# Minibinder variants against a Brevundimonas STAS/SEC14 protein

The target was a STAS/SEC14 domain-containing protein from Brevundimonas.

Target sequence: MRYEIDEANRVLMLDLVSAGSADRVLKATVDLITHRPELCSWDWIVECEPMTDDATVQHLAKLAEAWGPPPPVEAVTVFVTHDRMLHLWARVLDFQFVRRKHFIERDIDIARRFVARRQSARIAKMNGK

Starting binder sequence: MSEIEMEARMFEESRKAVEEIIKEVKENNKEVAELFEKYKEEIKNAKNPEEKVAELLKERFPELSPEEAVFYTLAGFLLAQGGLKIFDQ

Predicted structure:
Amino acid sequence: MRYEIDEANRVLMLDLVSAGSADRVLKATVDLITHRPELCSWDWIVECEPMTDDATVQHLAKLAEAWGPPPPVEAVTVFVTHDRMLHLWARVLDFQFVRRKHFIERDIDIARRFVARRQSARIAKMNGK
Amino acid sequence: MSEIEMEARMFEESRKAVEEIIKEVKENNKEVAELFEKYKEEIKNAKNPEEKVAELLKERFPELSPEEAVFYTLAGFLLAQGGLKIFDQ
């Protein structure tokens, strides 16, 4: 699993394509959010085609157990995938993770633009003027 | 395209995909669909609803492959939570 932390925009970008297994994704993700629990309140972009092949509800339960407090402002995760199973996972994740909305997009560039526009709208709202 | 328009498109595509999957479950495995309806409240009230679905499937359909078991576990969870009503906002 590779990741990039955009501190300025509070965006976590994950690339799961090289991870090889759901077990490895889970361990690396849990290690990351345990070290940096504030990431659980950020927006996430996740490239995740391998994750859908061997992920189980036990993986979800372990992720939820490690997950931080609910974000103060609704956060989003965009999964970049062509896999129909991710639509099912996203709906389950919506119930498991309070104030986090999960979206599926096939195009990484569209996903990046969505998160960028969301960040800009959030900043404009905070400035109030 | 605005953030709101992009969100709306992604939401609608996901609704259509889930709708097709739920329809496939109901049409292709009526016994599984009936199981989810029968145990809907028990699933909704479980500490870990998705694990409750997985337990019920293992008890009643032990012949499912690992991939089928995950698929029906996720679909069963969504059916117990009201199916497509999760998209009604």
């Amino acid at each position: 699993m590779r990741y990039e932390i955009d501190e300025a925009n509070r965006v976590l970008m994950l690339d799961l394509v090289s991870a090889g297994s759901a077990d490895r994704v889970l361990k690396a993700t849990v290690d990351l959010i345990t070290h940096r629990p504030e990431l659980c309140s950020w927006d996430w972009i996740v490239e995740c085609e391998p994750m859908t092949d061997d992920a189980t509800v036990q993986h979800l339960a372990k992720l939820a157990e490690a997950w931080g407090p609910p974000p103060p402002v609704e956060a989003v995760t965009v999964f970049v995938t062509h896999d129909r199973m991710l639509h099912l996972w996203a709906r389950v994740l919506d119930f498991q993770f309070v104030r986090r909305k999960h979206f599926i997009e096939r195009d990484i560039d569209i996903a990046r633009r969505f998160v960028a526009r969301r960040q800009s709208a959030r900043i404009a709202k905070m400035n109030g003027k | 395209m605005s953030e709101i328009e992009m969100e709306a498109r992604m939401f609608e595509e996901s609704r259509k995909a889930v709708e097709e999957i739920i329809k496939e479950v109901k049409e292709n495995n009526k016994e599984v669909a009936e199981l989810f309806e029968k145990y809907k409240e028990e699933i909704k009230n479980a500490k870990n609803p998705e694990e409750k679905v997985a337990e019920l499937l293992k008890e009643r359909f032990p012949e499912l492959s690992p991939e089928e078991a995950v698929f029906y576990t996720l679909a069963g969870f969504l059916l117990a939570q009201g199916g497509l009503k999760i998209f009604d906002q």

Every structure and every effect on binding was computationally predicted, not measured.

## 1. M1E, I21Q, T73F

Binder M1 made a backbone hydrogen bond to target R117, I21 lay against target R84 and L88, and T73 grazed target V57. The mutant underperformed badly in silico. It could not be placed reliably on the target, leaving no contacts to show which edit was responsible.

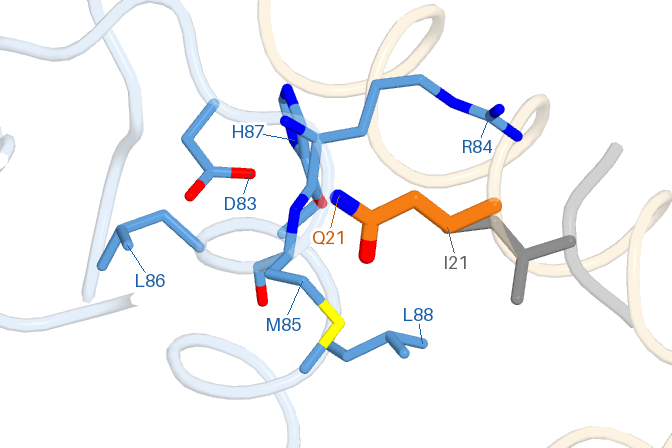
I21Q overlaid on the parent's pose near target R84 and L88, with the old side chain gray, the new one orange and target residues blue. These views use one predicted model apiece and draw its polar contacts as dashes; some don't hold up in repeat predictions, and the text doesn't count them.

## 2. E7D, L74M, L78I

Binder E7 formed a salt bridge with target K101 and touched F103 and F114, while the two leucines together covered target L88, W89, R91 and V92. These edits were expected to hurt severely. No dependable binding mode emerged. Each edit preserved chemical class, suggesting that length or shape mattered somewhere among them.

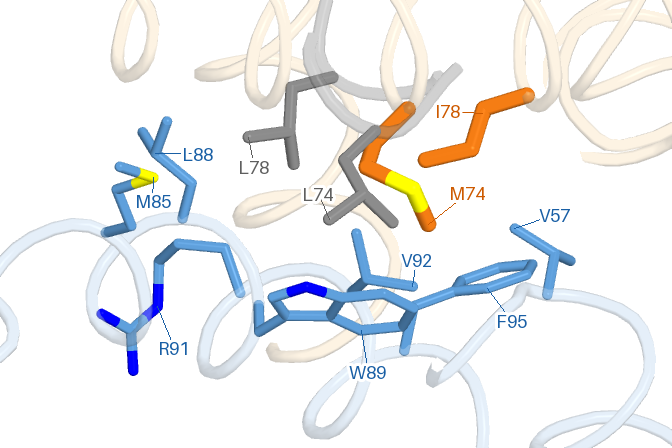
L74M and L78I beside target L88, W89, R91 and V92.

## 3. F11L

Binder F11, in helix 1, had no persistent target contact. By the model, the mutant was far less likely to bind. Its placement became uncertain, a loss the contacts did not explain.

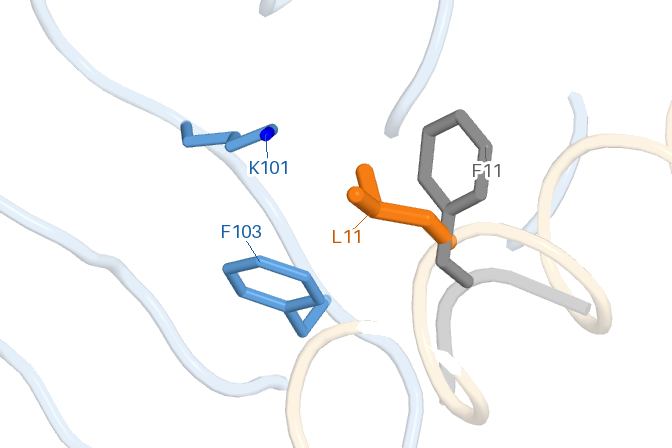
F11L overlaid on the parent's pose near target K101 and F103.

## 4. A17L

Binder A17 rested against target H87. With leucine there, the modelled interface deteriorated sharply. No convincing complex formed, perhaps because a space suited to a methyl group could not hold the larger side chain.

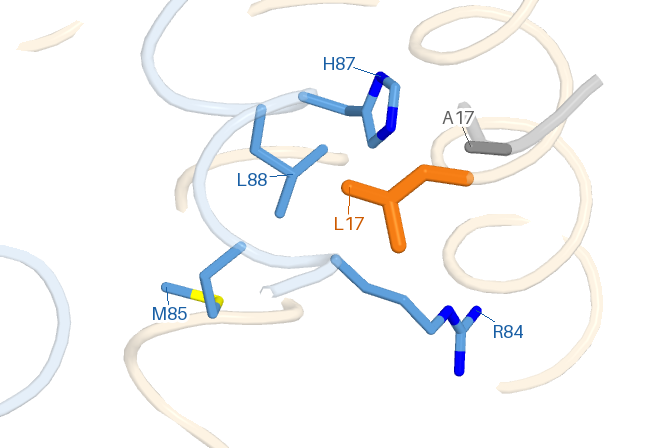
A17L superimposed on the parent's pose beside target R84, H87 and L88.

## 5. R9Y

Binder R9 formed a salt bridge with target E105. The mutant outperformed the start in silico and became the parent sequence. Y9 found no lasting partner, but binder E13 no longer sat close to target E105. Relief of that like-charge repulsion may have outweighed the lost bridge.

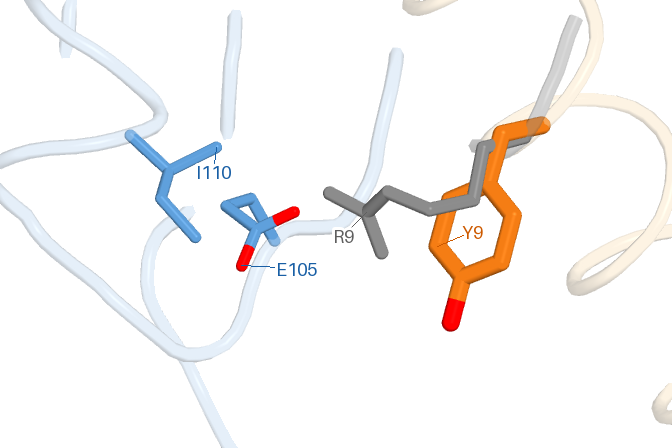
R9Y near target E105 and I110.

## 6. Y9R, F11L, E50L

In the parent sequence, Y9 had no stable contact, F11 now touched target F103, and E50 met target V57 and hydrogen-bonded to Q96. The modelled interface improved, and all three edits were carried forward.

R9 regained its bridge to target E105, L11 kept target F103, and L50 lay against target V57 and V92. Only E50L separated this sequence from mutant 3, so it accounted for the difference between them. Leucine probably suited the two nonpolar valines better than a carboxylate did.

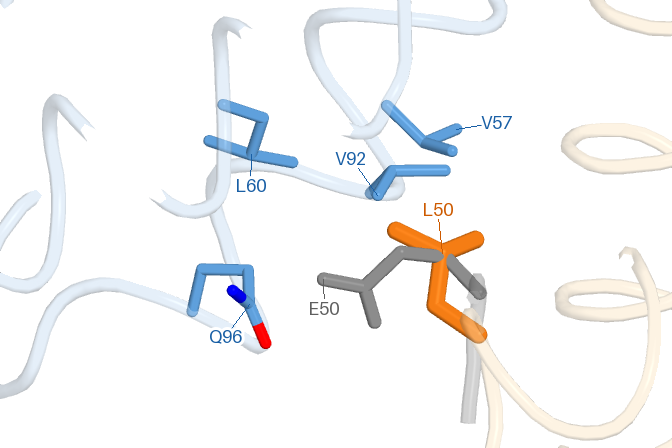
E50L among target V57, L60, V92 and Q96.

## 7. E3Q, I86L, F87Y

Binder E3 lay along target F114, R117 and R118; I86 touched target R91 and F95, and F87 also met R91. The combination was expected to hurt and was dropped. Q3 and Y87 kept their partners, but L86 lost target R91, and binder S14 stopped packing against target H87. Looser packing there may have contributed.

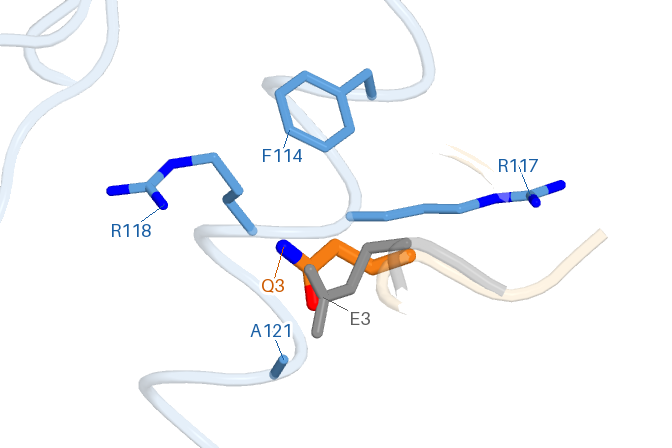
E3Q beside target F114, R117 and R118.

## 8. M6G, L74Y, F77W

Binder M6 contacted target R113 and F114, while L74 and F77 together covered target L88, W89, V92 and F95. Binding became much less likely, by the model, and the mutant had no trustworthy placement. Glycine may have weakened helix 1, or the larger aromatics may have crowded the helix 4 face.

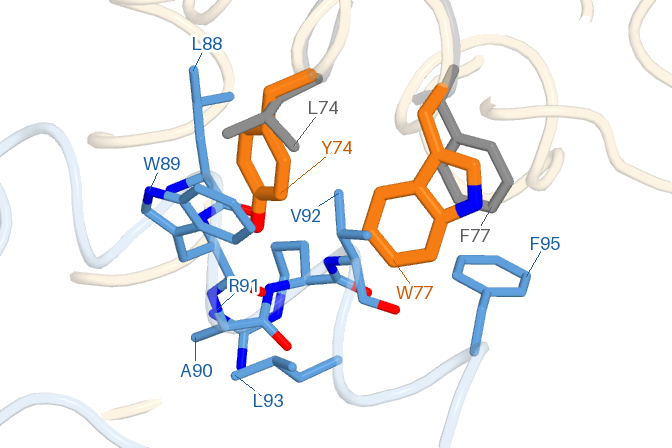
L74Y and F77W overlaid on the parent's pose near target L88, W89, V92 and F95.

## 9. E13D, V18L, I86L

Binder E13 brushed target H87 and R106, V18 leaned on target H87, and I86 met target R91 and F95. The modelled interface scarcely changed in quality, so the parent sequence stayed. D13 grazed target H87, L18 grazed target L88, and L86 retained only target F95. The contact between binder I86 and target R91 therefore seemed dispensable.

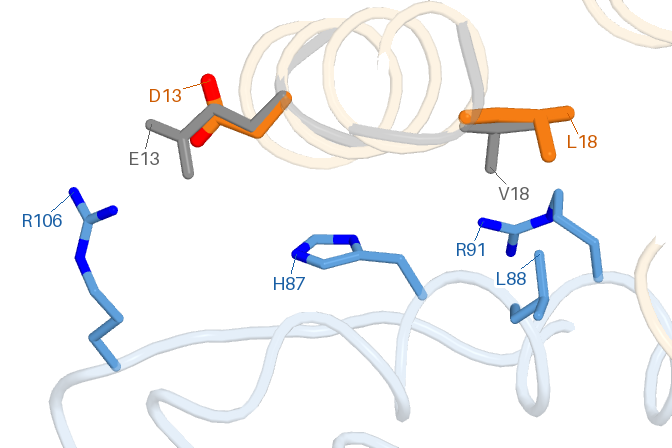
V18L and E13D near target H87, L88, R91 and R106.

## 10. E7V

Binder E7 sat against target F103 and F114. The mutant roughly matched the parent sequence in silico and was not kept. V7 touched both rings, while binder E3 lost target R117 and gained a salt bridge to R118. Packing apparently sufficed at position 7 without a charge.

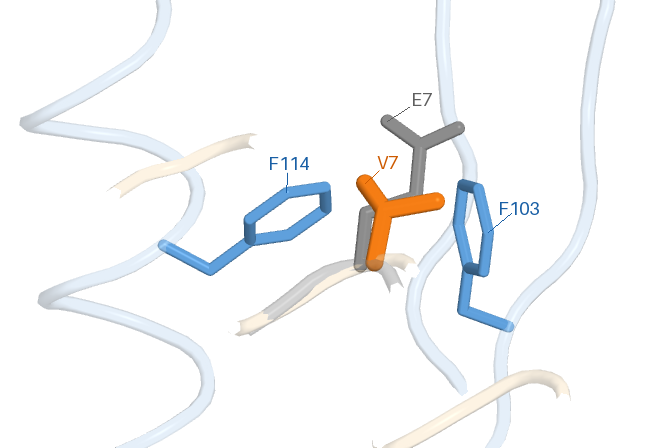
E7V beside target F103 and F114.

## 11. F77I

Binder F77 contacted target V92 and F95. This single edit was expected to hurt greatly. I77 reached V92 but not F95, and a new contact between binder L50 and target L60 did not compensate. The shorter, branched side chain probably could not replace packing between two aromatic rings.

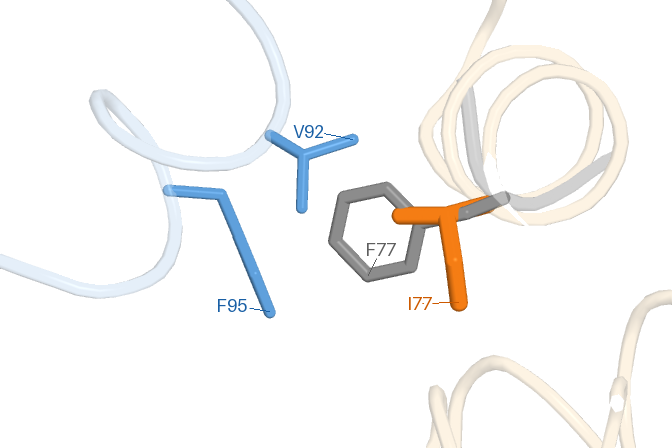
F77I beside target V92 and F95.

## 12. E24F, V70E, L74I

Binder E24 formed a salt bridge with target R84, V70 touched target T56 and W89, and L74 met target L88, W89 and V92. The mutant underperformed in silico. F24 found no steady partner, although binder E20 took over the bridge. E70 lost target W89 and I74 lost target V92, suggesting that helix 4 covered this hydrophobic patch less well.

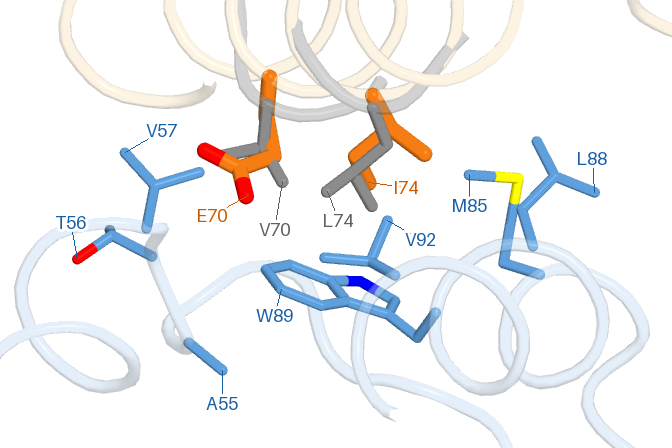
L74I and V70E near target T56, L88, W89 and V92.

## 13. E24F, T73R, L74I

Binder T73 only skimmed target V57, while E24 paired with target R84 and L74 covered target L88, W89 and V92. The modelled interface deteriorated severely.

R73 pressed against target V57, F24 again lacked a partner, and I74 again lost target V92. Binder V70 also came away from target T56 and W89. The long arginine may have displaced it, though no mutant tested T73R alone.

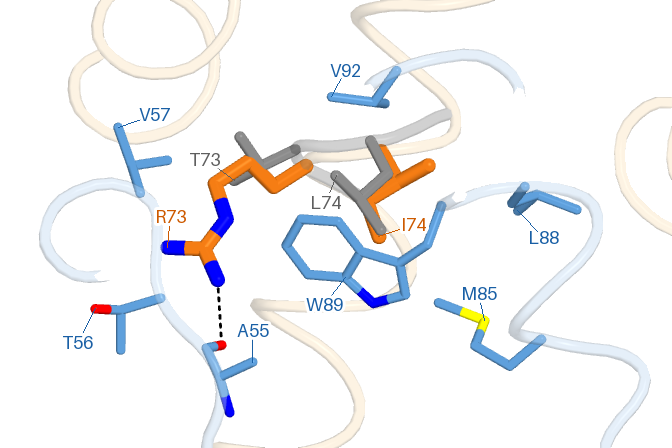
L74I and T73R near target V57, L88, W89 and V92.

## 14. R9K

Binder R9 was paired with target E105. Lysine was expected neither to help nor to hurt, and the parent sequence stood. K9 held no regular contact, which suggested, as mutant 5 had, that this salt bridge added little.

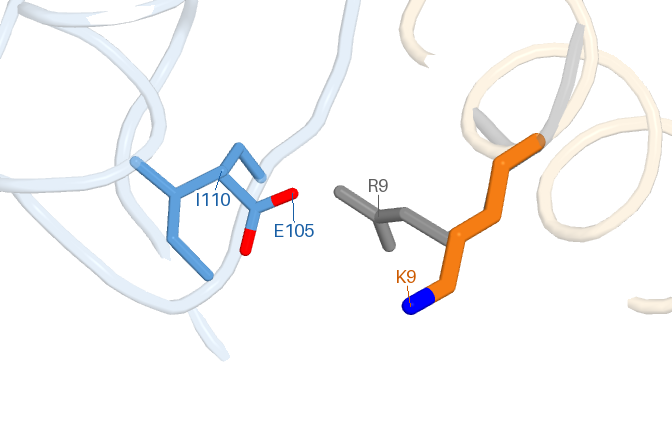
R9K near target E105 and I110.

## 15. M10G, L11V, V70M

Binder M10 lay against target F103 and F114, L11 touched target F103, and V70 met target T56 and W89. In silico, the mutant underperformed by a wide margin. V11 and M70 kept their partners, but G10 lost both rings, and binder E3 lost target F114 and R118. Removing the methionine at position 10 was a plausible cause, although it was not isolated.

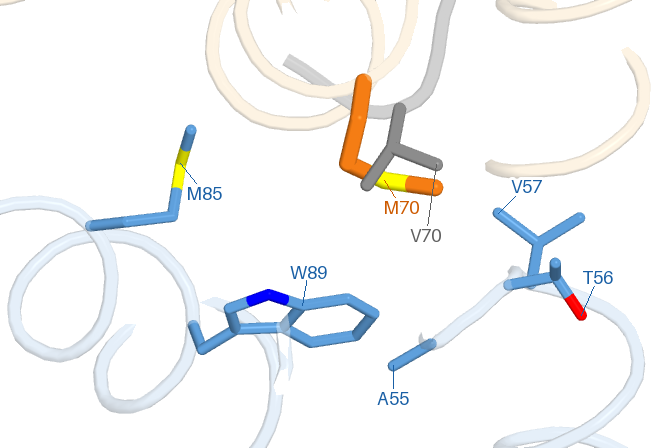
V70M beside target T56 and W89.

## 16. E3D, R9I, L78F

Binder E3 touched target F114, R117 and R118, R9 bridged to target E105, and L78 met target L88, R91 and V92. By the model, this mutant was more likely to bind, and it became the parent sequence.

D3 kept the same partners, I9 had no steady one, and F78 contacted target L88 and R91. Binder V18 and I21 gained target L88 and M85, respectively, while binder F71 lost target L88 and I86 lost target R91. Helix 1 may have settled more snugly, but no single edit could be credited.

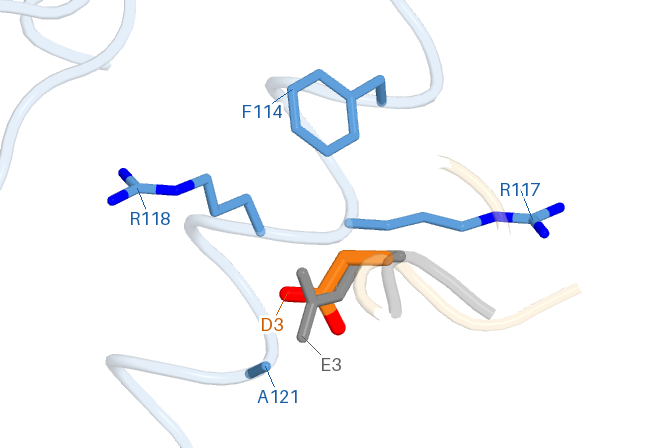
E3D beside target F114, R117 and R118.

## The overall best and what the target favored

Mutant 16 ranked highest, carrying E3D, R9I, F11L, E50L and L78F. It far outperformed the start in silico, and its interface was confidently predicted.

Final binder sequence: MSDIEMEAIMLEESRKAVEEIIKEVKENNKEVAELFEKYKEEIKNAKNPLEKVAELLKERFPELSPEEAVFYTLAGFFLAQGGLKIFDQ

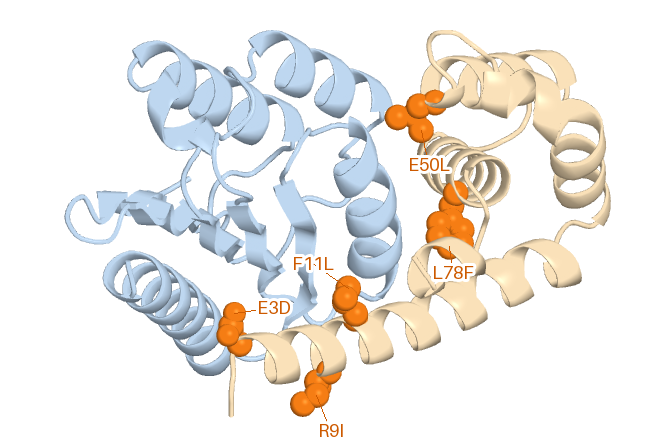
The whole final complex, with the target pale blue, the binder pale orange and side chains that differ from the start as orange spheres.

The predictions favored hydrophobic cover over target V57, L88, W89, V92 and F95. The clearest evidence supported leucine over glutamate at binder position 50 and phenylalanine over isoleucine at 77. Binder V70, L74 and F78 completed that face, although these positions were only edited in combinations.

Along helix 1, the favored design placed binder M6, M10 and L11 over target F103 and F114, with S14 hydrogen-bonded to target H87 and R91. It kept a small alanine at 17 against target H87, and nonpolar V18 and I21 beside target L88. Charge appeared optional at binder positions 7 and 9.

The predictions argued against added bulk at binder position 17 and loss of the ring at 77. Less certainly, because other edits accompanied them, they disfavored glycine at 6 or 10, charge at 70 or 73, and replacing L74 with methionine, tyrosine or isoleucine.